# Shaping a minibinder against a helicase C-terminal domain-containing protein

Our target is a helicase C-terminal domain-containing protein from Gammaproteobacteria.

Target sequence: MNLASQWTQDPAHVEIEVTVENQADIDQRVYMVSDDDKQRLLVNLLQQESFERVMVFGNRRDLVRKLDDVLKKAGVSVAMLSGDVPQNQRIKTLESFREGEIQVLVATDVAGRGIHIEDVSHVINYTLPEDPEDYVHRIGRTGRAGAKGVSISFVGEEDAFSLPEIERYINDKLPCVHPPEGML

Starting binder: MSYKEEVRRARREVKELIRRLRNRRKRARYEEFLRRLEHRMEKGEMDDETVLEVLEYFILFIKLRLRRE

Modelled complex:
């Protein structure tokens, strides 16, 4: 009996589920940073030239407004997406962001829904979302069309409540590392 | 050791570390985080393994702050 006579090998295995999930190539970085240090980290990161078109997500309108103000005072080209802004102004803001006149867009999940903003260079989760599905939606705005994307999440004390659920949802661990030297 | 036993130990450690903080605002802040976690435990909104993970993050953050103080 001769195994060599069976030429048809069937590695019909299928890693099809994994293949579909790997279409978007997103580098998911997670920085462990106390809630009190997040603002300084954000400002310092956004001074780097590689941050060309950035979405920054916060969970609440008041946080988004605060970040918009802080970044403007730091000289960052920024605008916010908020439900408080009239629809025609939101459209103008989005056009400015797409055209590169505005470097950074700060938004909540609600304000960002139904808005076609894709292919940003970076997504920053200033806070992790309470709903794990929103994490996937947020980071999916980078890394499309074959370009590599970057997602940076700040994990502080508040985010410790959300991180385990997000990890279970994506079936992966997001190991926290310290921010780069000199950023705090 | 069961997760229940590990949670009890971690809660004690968080409380001890909080007491060592000299900054009153930070002590009050961590006490608030711990109370919120304990409330979710009592309501059955978190299993013990998840509670332990959150407590370990608190331990880590408080220890980092103590090094600054």
């Amino acid at each position: 009996m001769n195994l060599a006579s069976q030429w048809t090998q069937d590695p019909a295995h299928v890693e099809i589920e994994v293949t579909v999930e790997n279409q978007a190539d997103i580098d998911q970085r997670v920085y462990m940073v106390s809630d009190d240090d997040k603002q300084r980290l954000l400002v310092n990161l956004l001074q780097q030239e590689s941050f060309e078109r950035v979405m920054v997500f916060g969970n609440r309108r008041d946080l988004v407004r605060k970040l918009d103000d802080v970044l403007k005072k730091a000289g960052v080209s920024v605008a916010m997406l908020s439900g408080d802004v009239p629809q025609n102004q939101r459209i103008k803001t989005l056009e400015s962001f797409r055209e590169g006149e505005i470097q950074v867009l700060v938004a909540t999940d609600v304000a960002g829904r139904g808005i076609h903003i894709e292919d940003v260079s970076h997504v920053i989760n200033y806070t992790l979302p309470e709903d794990p599905e929103d994490y996937v939606h947020r980071i999916g705005r980078t890394g499309r069309a074959g370009a590599k994307g970057v997602s940076i999440s700040f994990v502080g004390e508040e985010d410790a409540f959300s991180l385990p659920e997000i990890e279970r949802y994506i079936n992966d661990k997001l190991p926290c590392v310290h921010p780069p030297e000199g950023m705090l | 050791m069961s997760y229940k036993e590990e949670v009890r130990r971690a809660r004690r450690e968080v409380k001890e570390l909080i007491r060592r903080l000299r900054n009153r605002r930070k002590r009050a802040r961590y006490e608030e985080f711990l109370r919120r976690l304990e409330h979710r435990m009592e309501k059955g909104e978190m299993d013990d393994e998840t509670v332990l993970e959150v407590l370990e993050y608190f331990i880590l953050f408080i220890k980092l702050r103590l090094r600054r103080e």

None of these binders has been made or tested, so every structure and outcome is a computed prediction.

## The edges of the interface

We begin with E53S and L64F in the binder's third helix. Glu53 touches target Pro164 and forms a salt bridge with Lys173, while Leu64 rests against target His178. If you make these mutations, predicted binding goes down. Both new residues keep the packing, but the bridge disappears, as does another between binder Arg68 and target Asp37. Losing both with little in return may be the cost. The starting design remains the running best, the base for each step until something beats it.

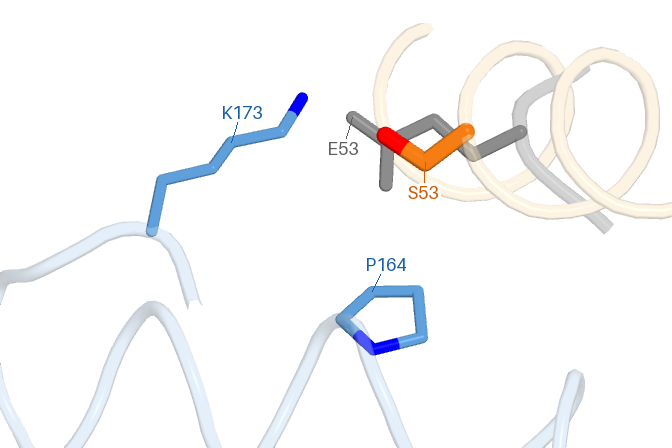
E53S beside Pro164 and Lys173, with the old side chain gray, the new one orange and target residues blue. In every panel, a dashed line is a polar contact in that particular model; a bond that most other predictions lack is treated as absent in the text.

Next come R36I and T50V. Arg36, in the binder's second helix, pairs with target Glu158 and touches Phe161; Thr50 meets target Pro164 and hydrogen-bonds to Arg168. These mutations are predicted to render the binder less potent. Both positions keep their packing but lose their polar links. Isoleucine, branched close to the backbone, may also suit the helix poorly.

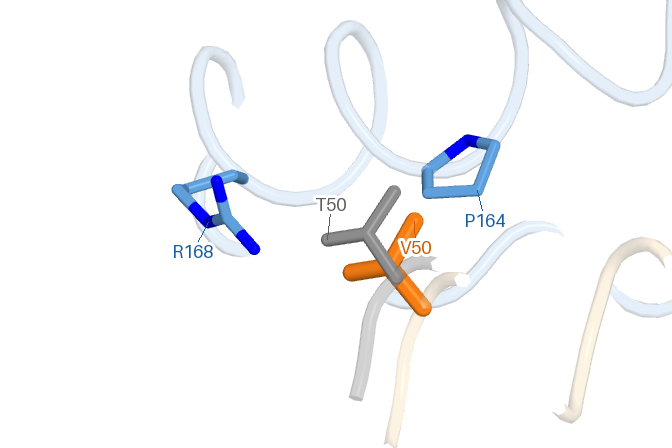
T50V with target Pro164 and Arg168.

## Around target Glu157 and Phe161

Now take K26N and L37W. Lys26 pairs with target Asp36, and Leu37 lies against target Phe161. This variant's predicted binding falls far short of the running best. Asn26 has no steady partner, while Trp37 still meets Phe161. Tryptophan may be too bulky here, though we cannot separate that from the lost bridge.

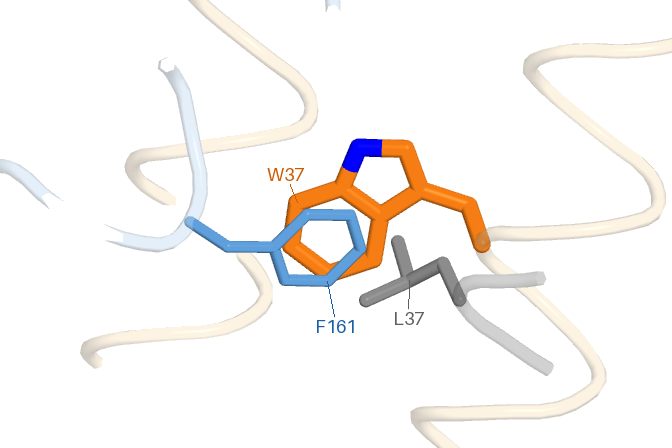
L37W with target Phe161.

F33V and F61Q replace two rings. Phe33 covers target Glu157, Glu158 and Phe161; Phe61 spans target Met32, Val33, Ser34, Gly156 and Glu157. Computed affinity turns out much lower. Val33 lets go of Glu158, and Gln61 keeps only Met32. A short side chain and a polar one probably cover this surface poorly.

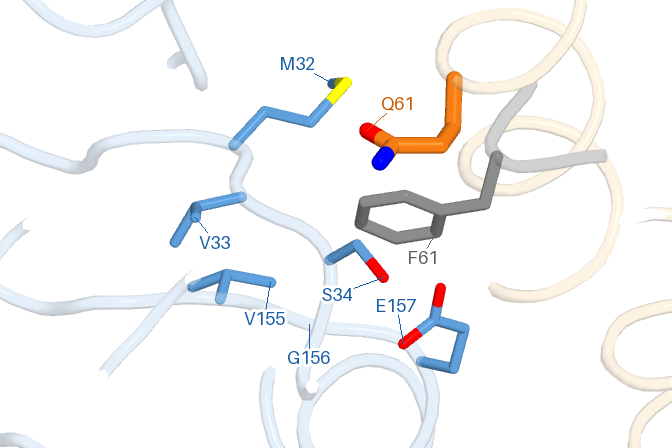
F61Q with target Met32 to Ser34 and Val155 to Glu157.

What about R29Y with F33T? Arg29 only grazes target Asp35, a helical turn from Phe33 and its broad footprint. If you make this pair, predicted binding drops sharply. Tyr29 hydrogen-bonds to target Asp35 and Glu157, but Thr33 holds only Phe161. The new bonds apparently cannot replace hydrophobic coverage.

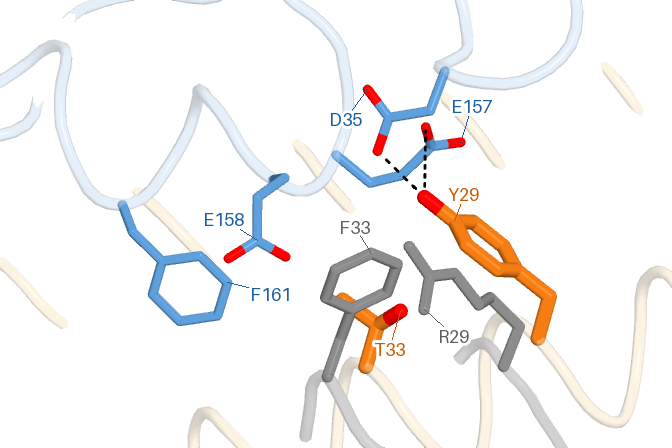
R29Y and F33T with target Asp35, Glu157, Glu158 and Phe161.

Our next step combines Y30R and F61V. Tyr30 hydrogen-bonds to target Glu157, at one end of the patch under binder Phe61. The predictions leave the binder about equally potent. Val61 retains only target Gly156 and Glu157, while Arg30 bridges to target Asp36 and Glu157 and hydrogen-bonds to Ser34. Charge pairing may offset the lost packing.

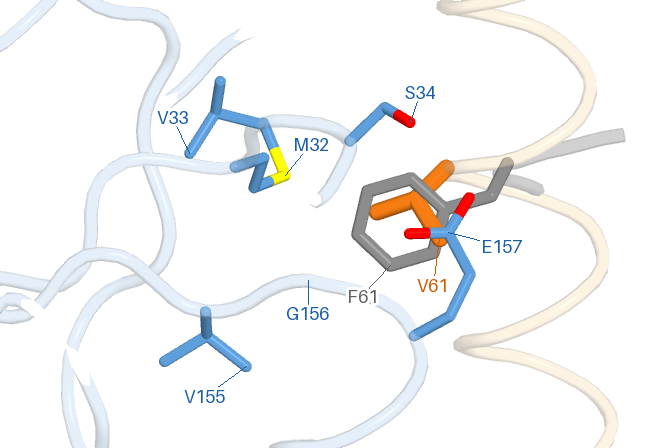
F61V with target Met32 to Ser34 and Val155 to Glu157.

With F33R and R68G, we change the ring over target Glu157, Glu158 and Phe161, and the arginine paired with target Asp37. The variant's modelled binding badly underperforms the running best. Arg33 bridges to target Asp35 and Glu158 but leaves Phe161, and Gly68 makes no lasting contact. Charge may be a poor substitute for the ring, and glycine may loosen the helix.

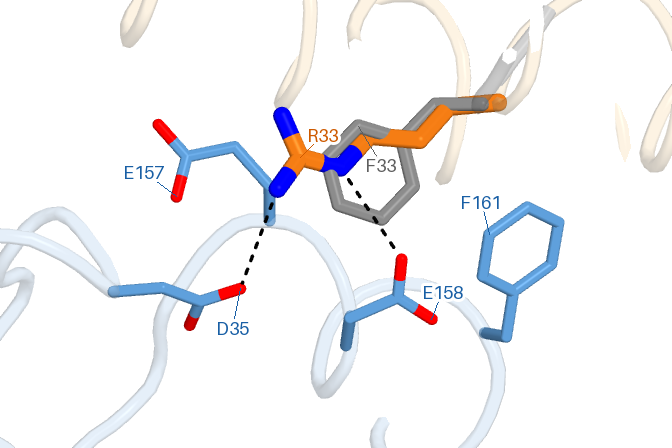
F33R with target Asp35, Glu157, Glu158 and Phe161.

## From target Met32 to Pro164

Consider R36N and Y57L. Arg36 engages target Glu158 and Phe161, and Tyr57 lies across target Ala160, Leu163 and Cys176. Predicted affinity comes out lower. Asn36 loses the salt bridge, and Leu57 reaches only Ala160. Shorter reach and asparagine's weak preference for helices could both contribute.

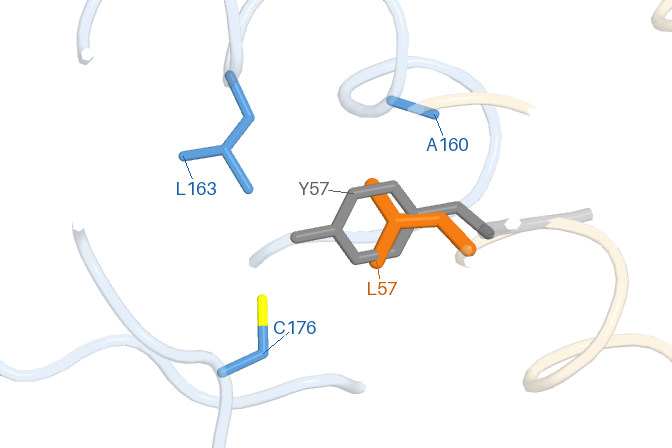
Y57L with target Ala160, Leu163 and Cys176.

Then we have F33L and L60A. Phe33 sits over target Glu157, Glu158 and Phe161, and Leu60 touches target Met32. If you make these mutations, predicted binding goes up, and we carry both forward. Leu33 keeps Glu157, Ala60 still meets Met32, and binder Arg29 gains a bridge to target Glu158. Leucine may leave room for that bridge while staying hydrophobic, but either mutation could be responsible.

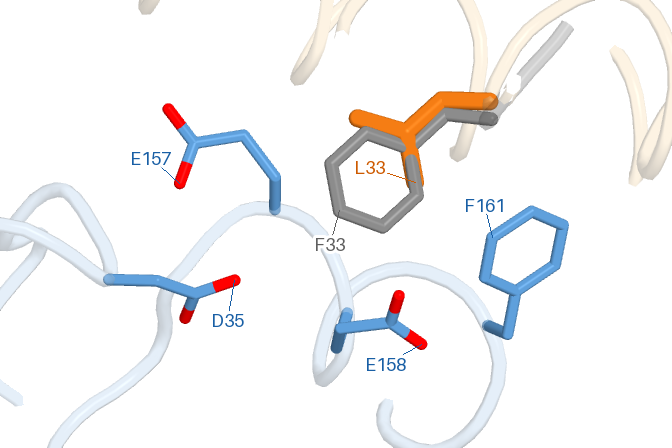
F33L with target Asp35, Glu157, Glu158 and Phe161.

On this background we try T50S and E53Y. Thr50 touches target Pro164; Glu53 pairs with target Lys173 but sits near the like-charged Glu167. These mutations are expected to leave potency about the same. Ser50 hydrogen-bonds to target Arg168, and Tyr53 lies along target Leu163, Pro164 and Glu167, hydrogen-bonding to the last. These gains plausibly balance the lost bridge.

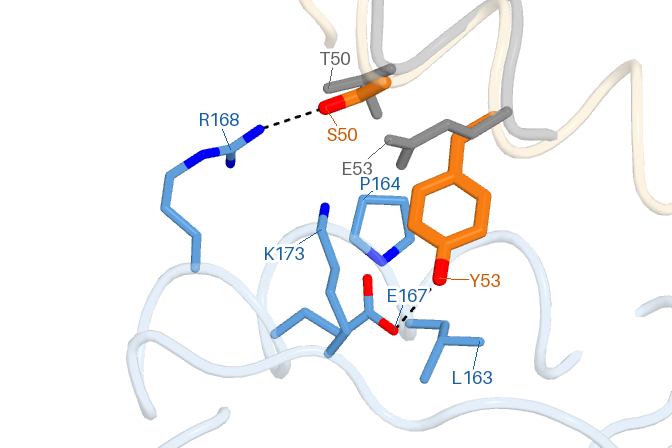
E53Y and T50S with target Leu163, Pro164, Glu167, Arg168 and Lys173.

R36W and V54M both alter neighbors of target Phe161, with Arg36 also reaching target Glu158 and Val54 touching target Ala160. This variant's computed binding trails the running best by a wide margin. Trp36 loses the bridge, Met54 adds target Pro164, and binder Leu37 comes off Phe161. That suggests crowding around the target's ring.

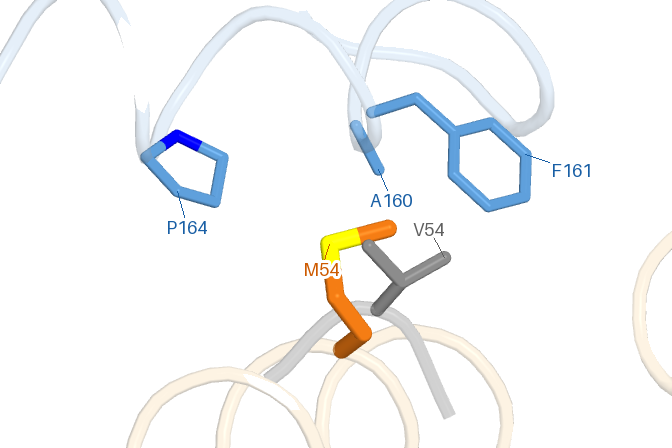
V54M with target Ala160, Phe161 and Pro164.

Now for Y57Q and F58I. Tyr57 covers target Ala160, Leu163 and Cys176, while Phe58 leans on target Phe161. Modelled affinity turns out lower. Gln57 keeps just Ala160, and Ile58 has no stable contact, so the loss of aromatic surface is a likely cause.

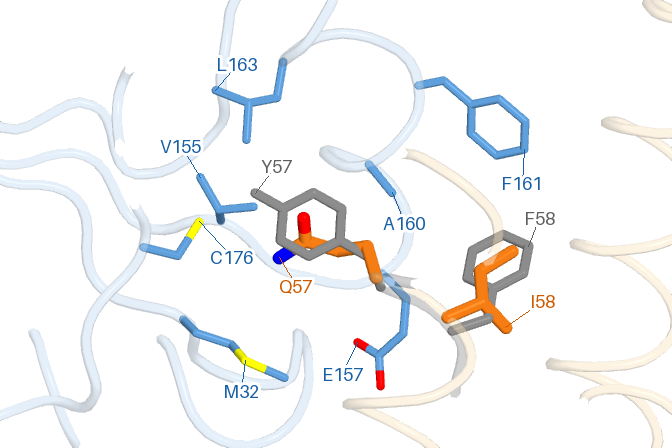
Y57Q and F58I with target residues including Ala160, Phe161, Leu163 and Cys176.

## The target helix around Pro164

The next step is R40K with T50A. Arg40 just brushes target Phe161, and Thr50 rests on target Pro164. If you make both, predicted binding rises, and they join the running best. Lys40 settles against Phe161, Ala50 keeps Pro164, and binder Asp47 gains a bridge to target Arg168. Small, helix-friendly alanine may let that pair form, though we cannot divide the credit.

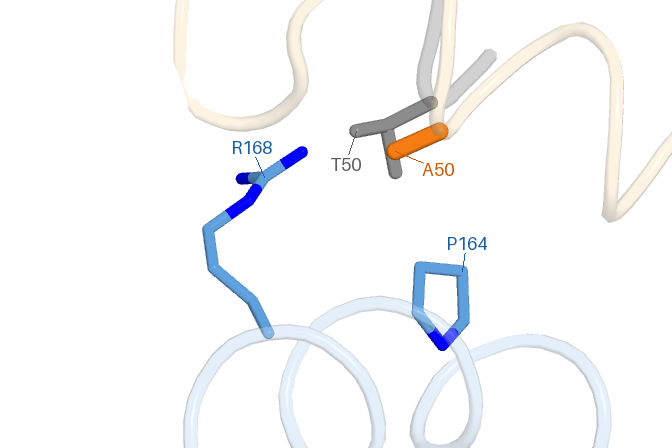
T50A with target Pro164 and Arg168.

From there, we try A50M and R65N. Ala50 touches target Pro164, and Arg65 pairs with target Asp36. The binder is predicted to remain about as potent. Met50 extends to target Glu165 and Arg168, while Asp36 loses its bridges to binder positions 65 and 26. Added packing may cancel lost attraction.

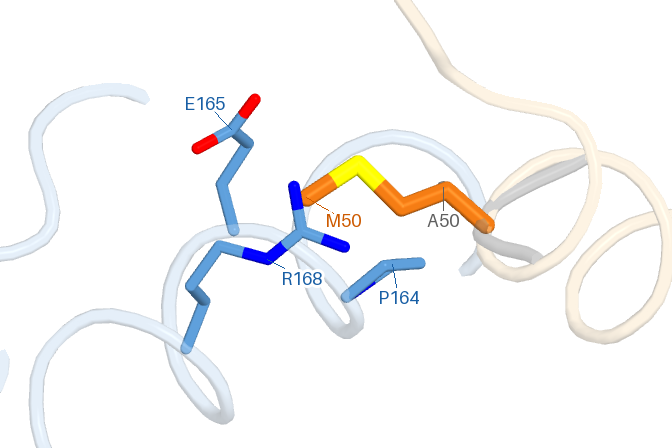
A50M with target Pro164, Glu165 and Arg168.

## Across the middle of the interface

R36L and F58I change two residues touching target Phe161, with Arg36 also bridging to target Glu158. The variant's predicted binding parallels the running best. Leu36 keeps only Phe161, Ile58 loses contact, and binder Val54 picks up Phe161. Both the bridge and the binder's ring seem dispensable when other side chains cover that spot.

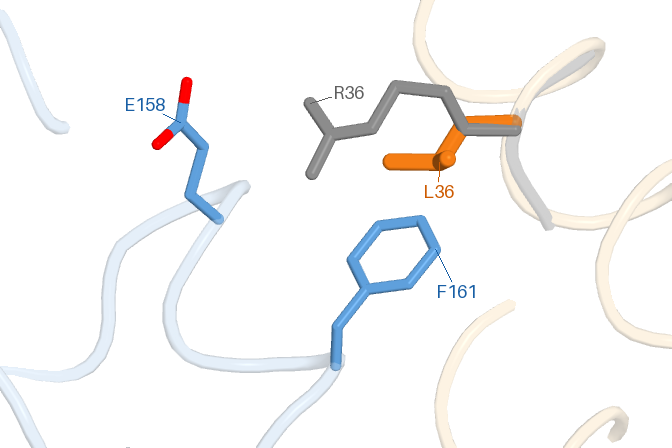
R36L with target Glu158 and Phe161.

Take Y57I and F61I. Tyr57 now reaches target Met32, Val155, Ala160, Leu163 and Cys176, and Phe61 covers its original patch. Computed affinity is essentially unchanged. Ile57 keeps Val155 and Ala160, and Ile61 preserves all the ring's partners. Hydrophobic coverage seems to matter more here than aromaticity.

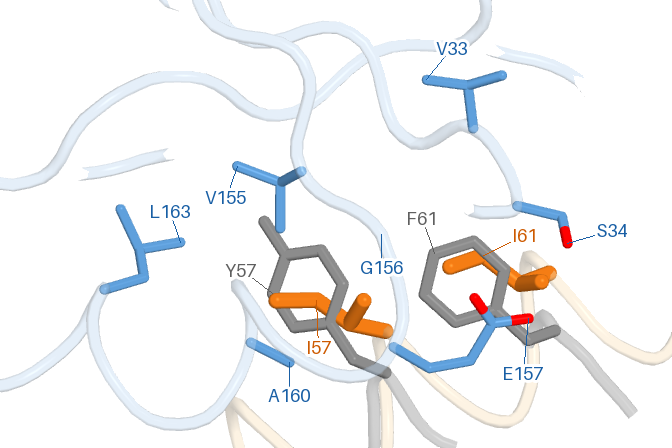
F61I and Y57I with target residues including Val33, Ser34, Val155 and Ala160.

We turn to L33Q and A60T. Leu33 lies against target Glu157 and Phe161, and Ala60 against target Met32. If you make these mutations, predicted binding falls steeply. Thr60 still meets Met32, but Gln33 trades its packing for a hydrogen bond to target Glu158. Polarity at position 33 is a plausible cause, although threonine may contribute.

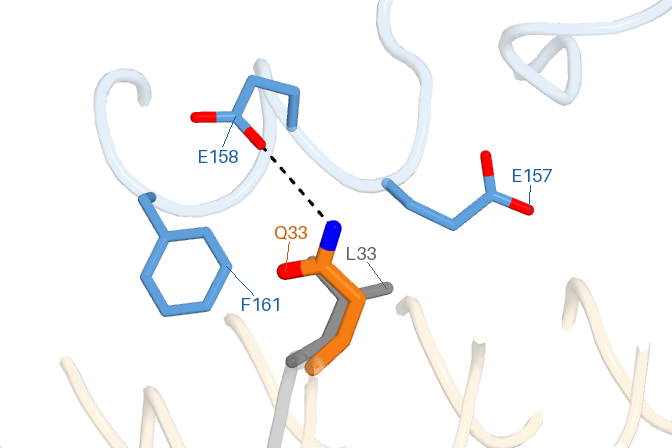
L33Q with target Glu157, Glu158 and Phe161.

## The whole interface

Our best design carries F33L, R40K, T50A and L60A, and is predicted to bind far better than the starting one.

Final binder: MSYKEEVRRARREVKELIRRLRNRRKRARYEELLRRLEHKMEKGEMDDEAVLEVLEYFIAFIKLRLRRE

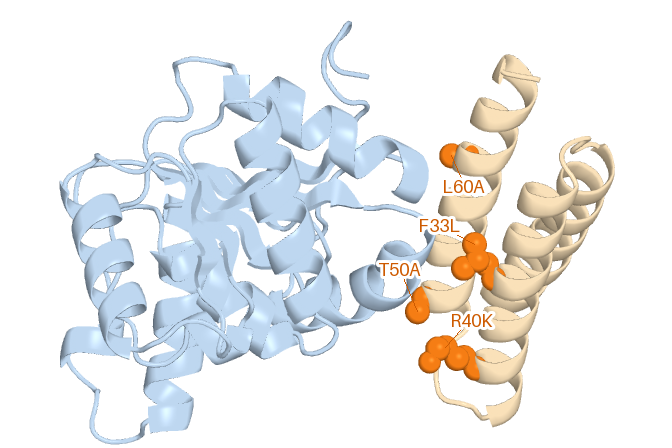
The final complex, with the target pale blue, the binder pale orange and the mutated side chains as orange spheres.

So what does this target want? The predictions favor a hydrophobic center, with binder positions 33, 37, 54 and 58 around target Ala160 and Phe161, and aromatic residues or isoleucine at 57 and 61. They favor leucine at 33, lysine at 40, and alanine at 50 and 60, although these mutations always come in pairs.

Around that center, the favored design matches charges. Binder Lys26, Arg29, Arg36, Arg65 and Arg68 face target acids, while binder Asp47 and Glu53 meet target Arg168 and Lys173. Some of these bridges appear exchangeable for packing. The predictions argue against valine or polar residues at binder position 33, glutamine at 57 or 61, and extra bulk around target Phe161.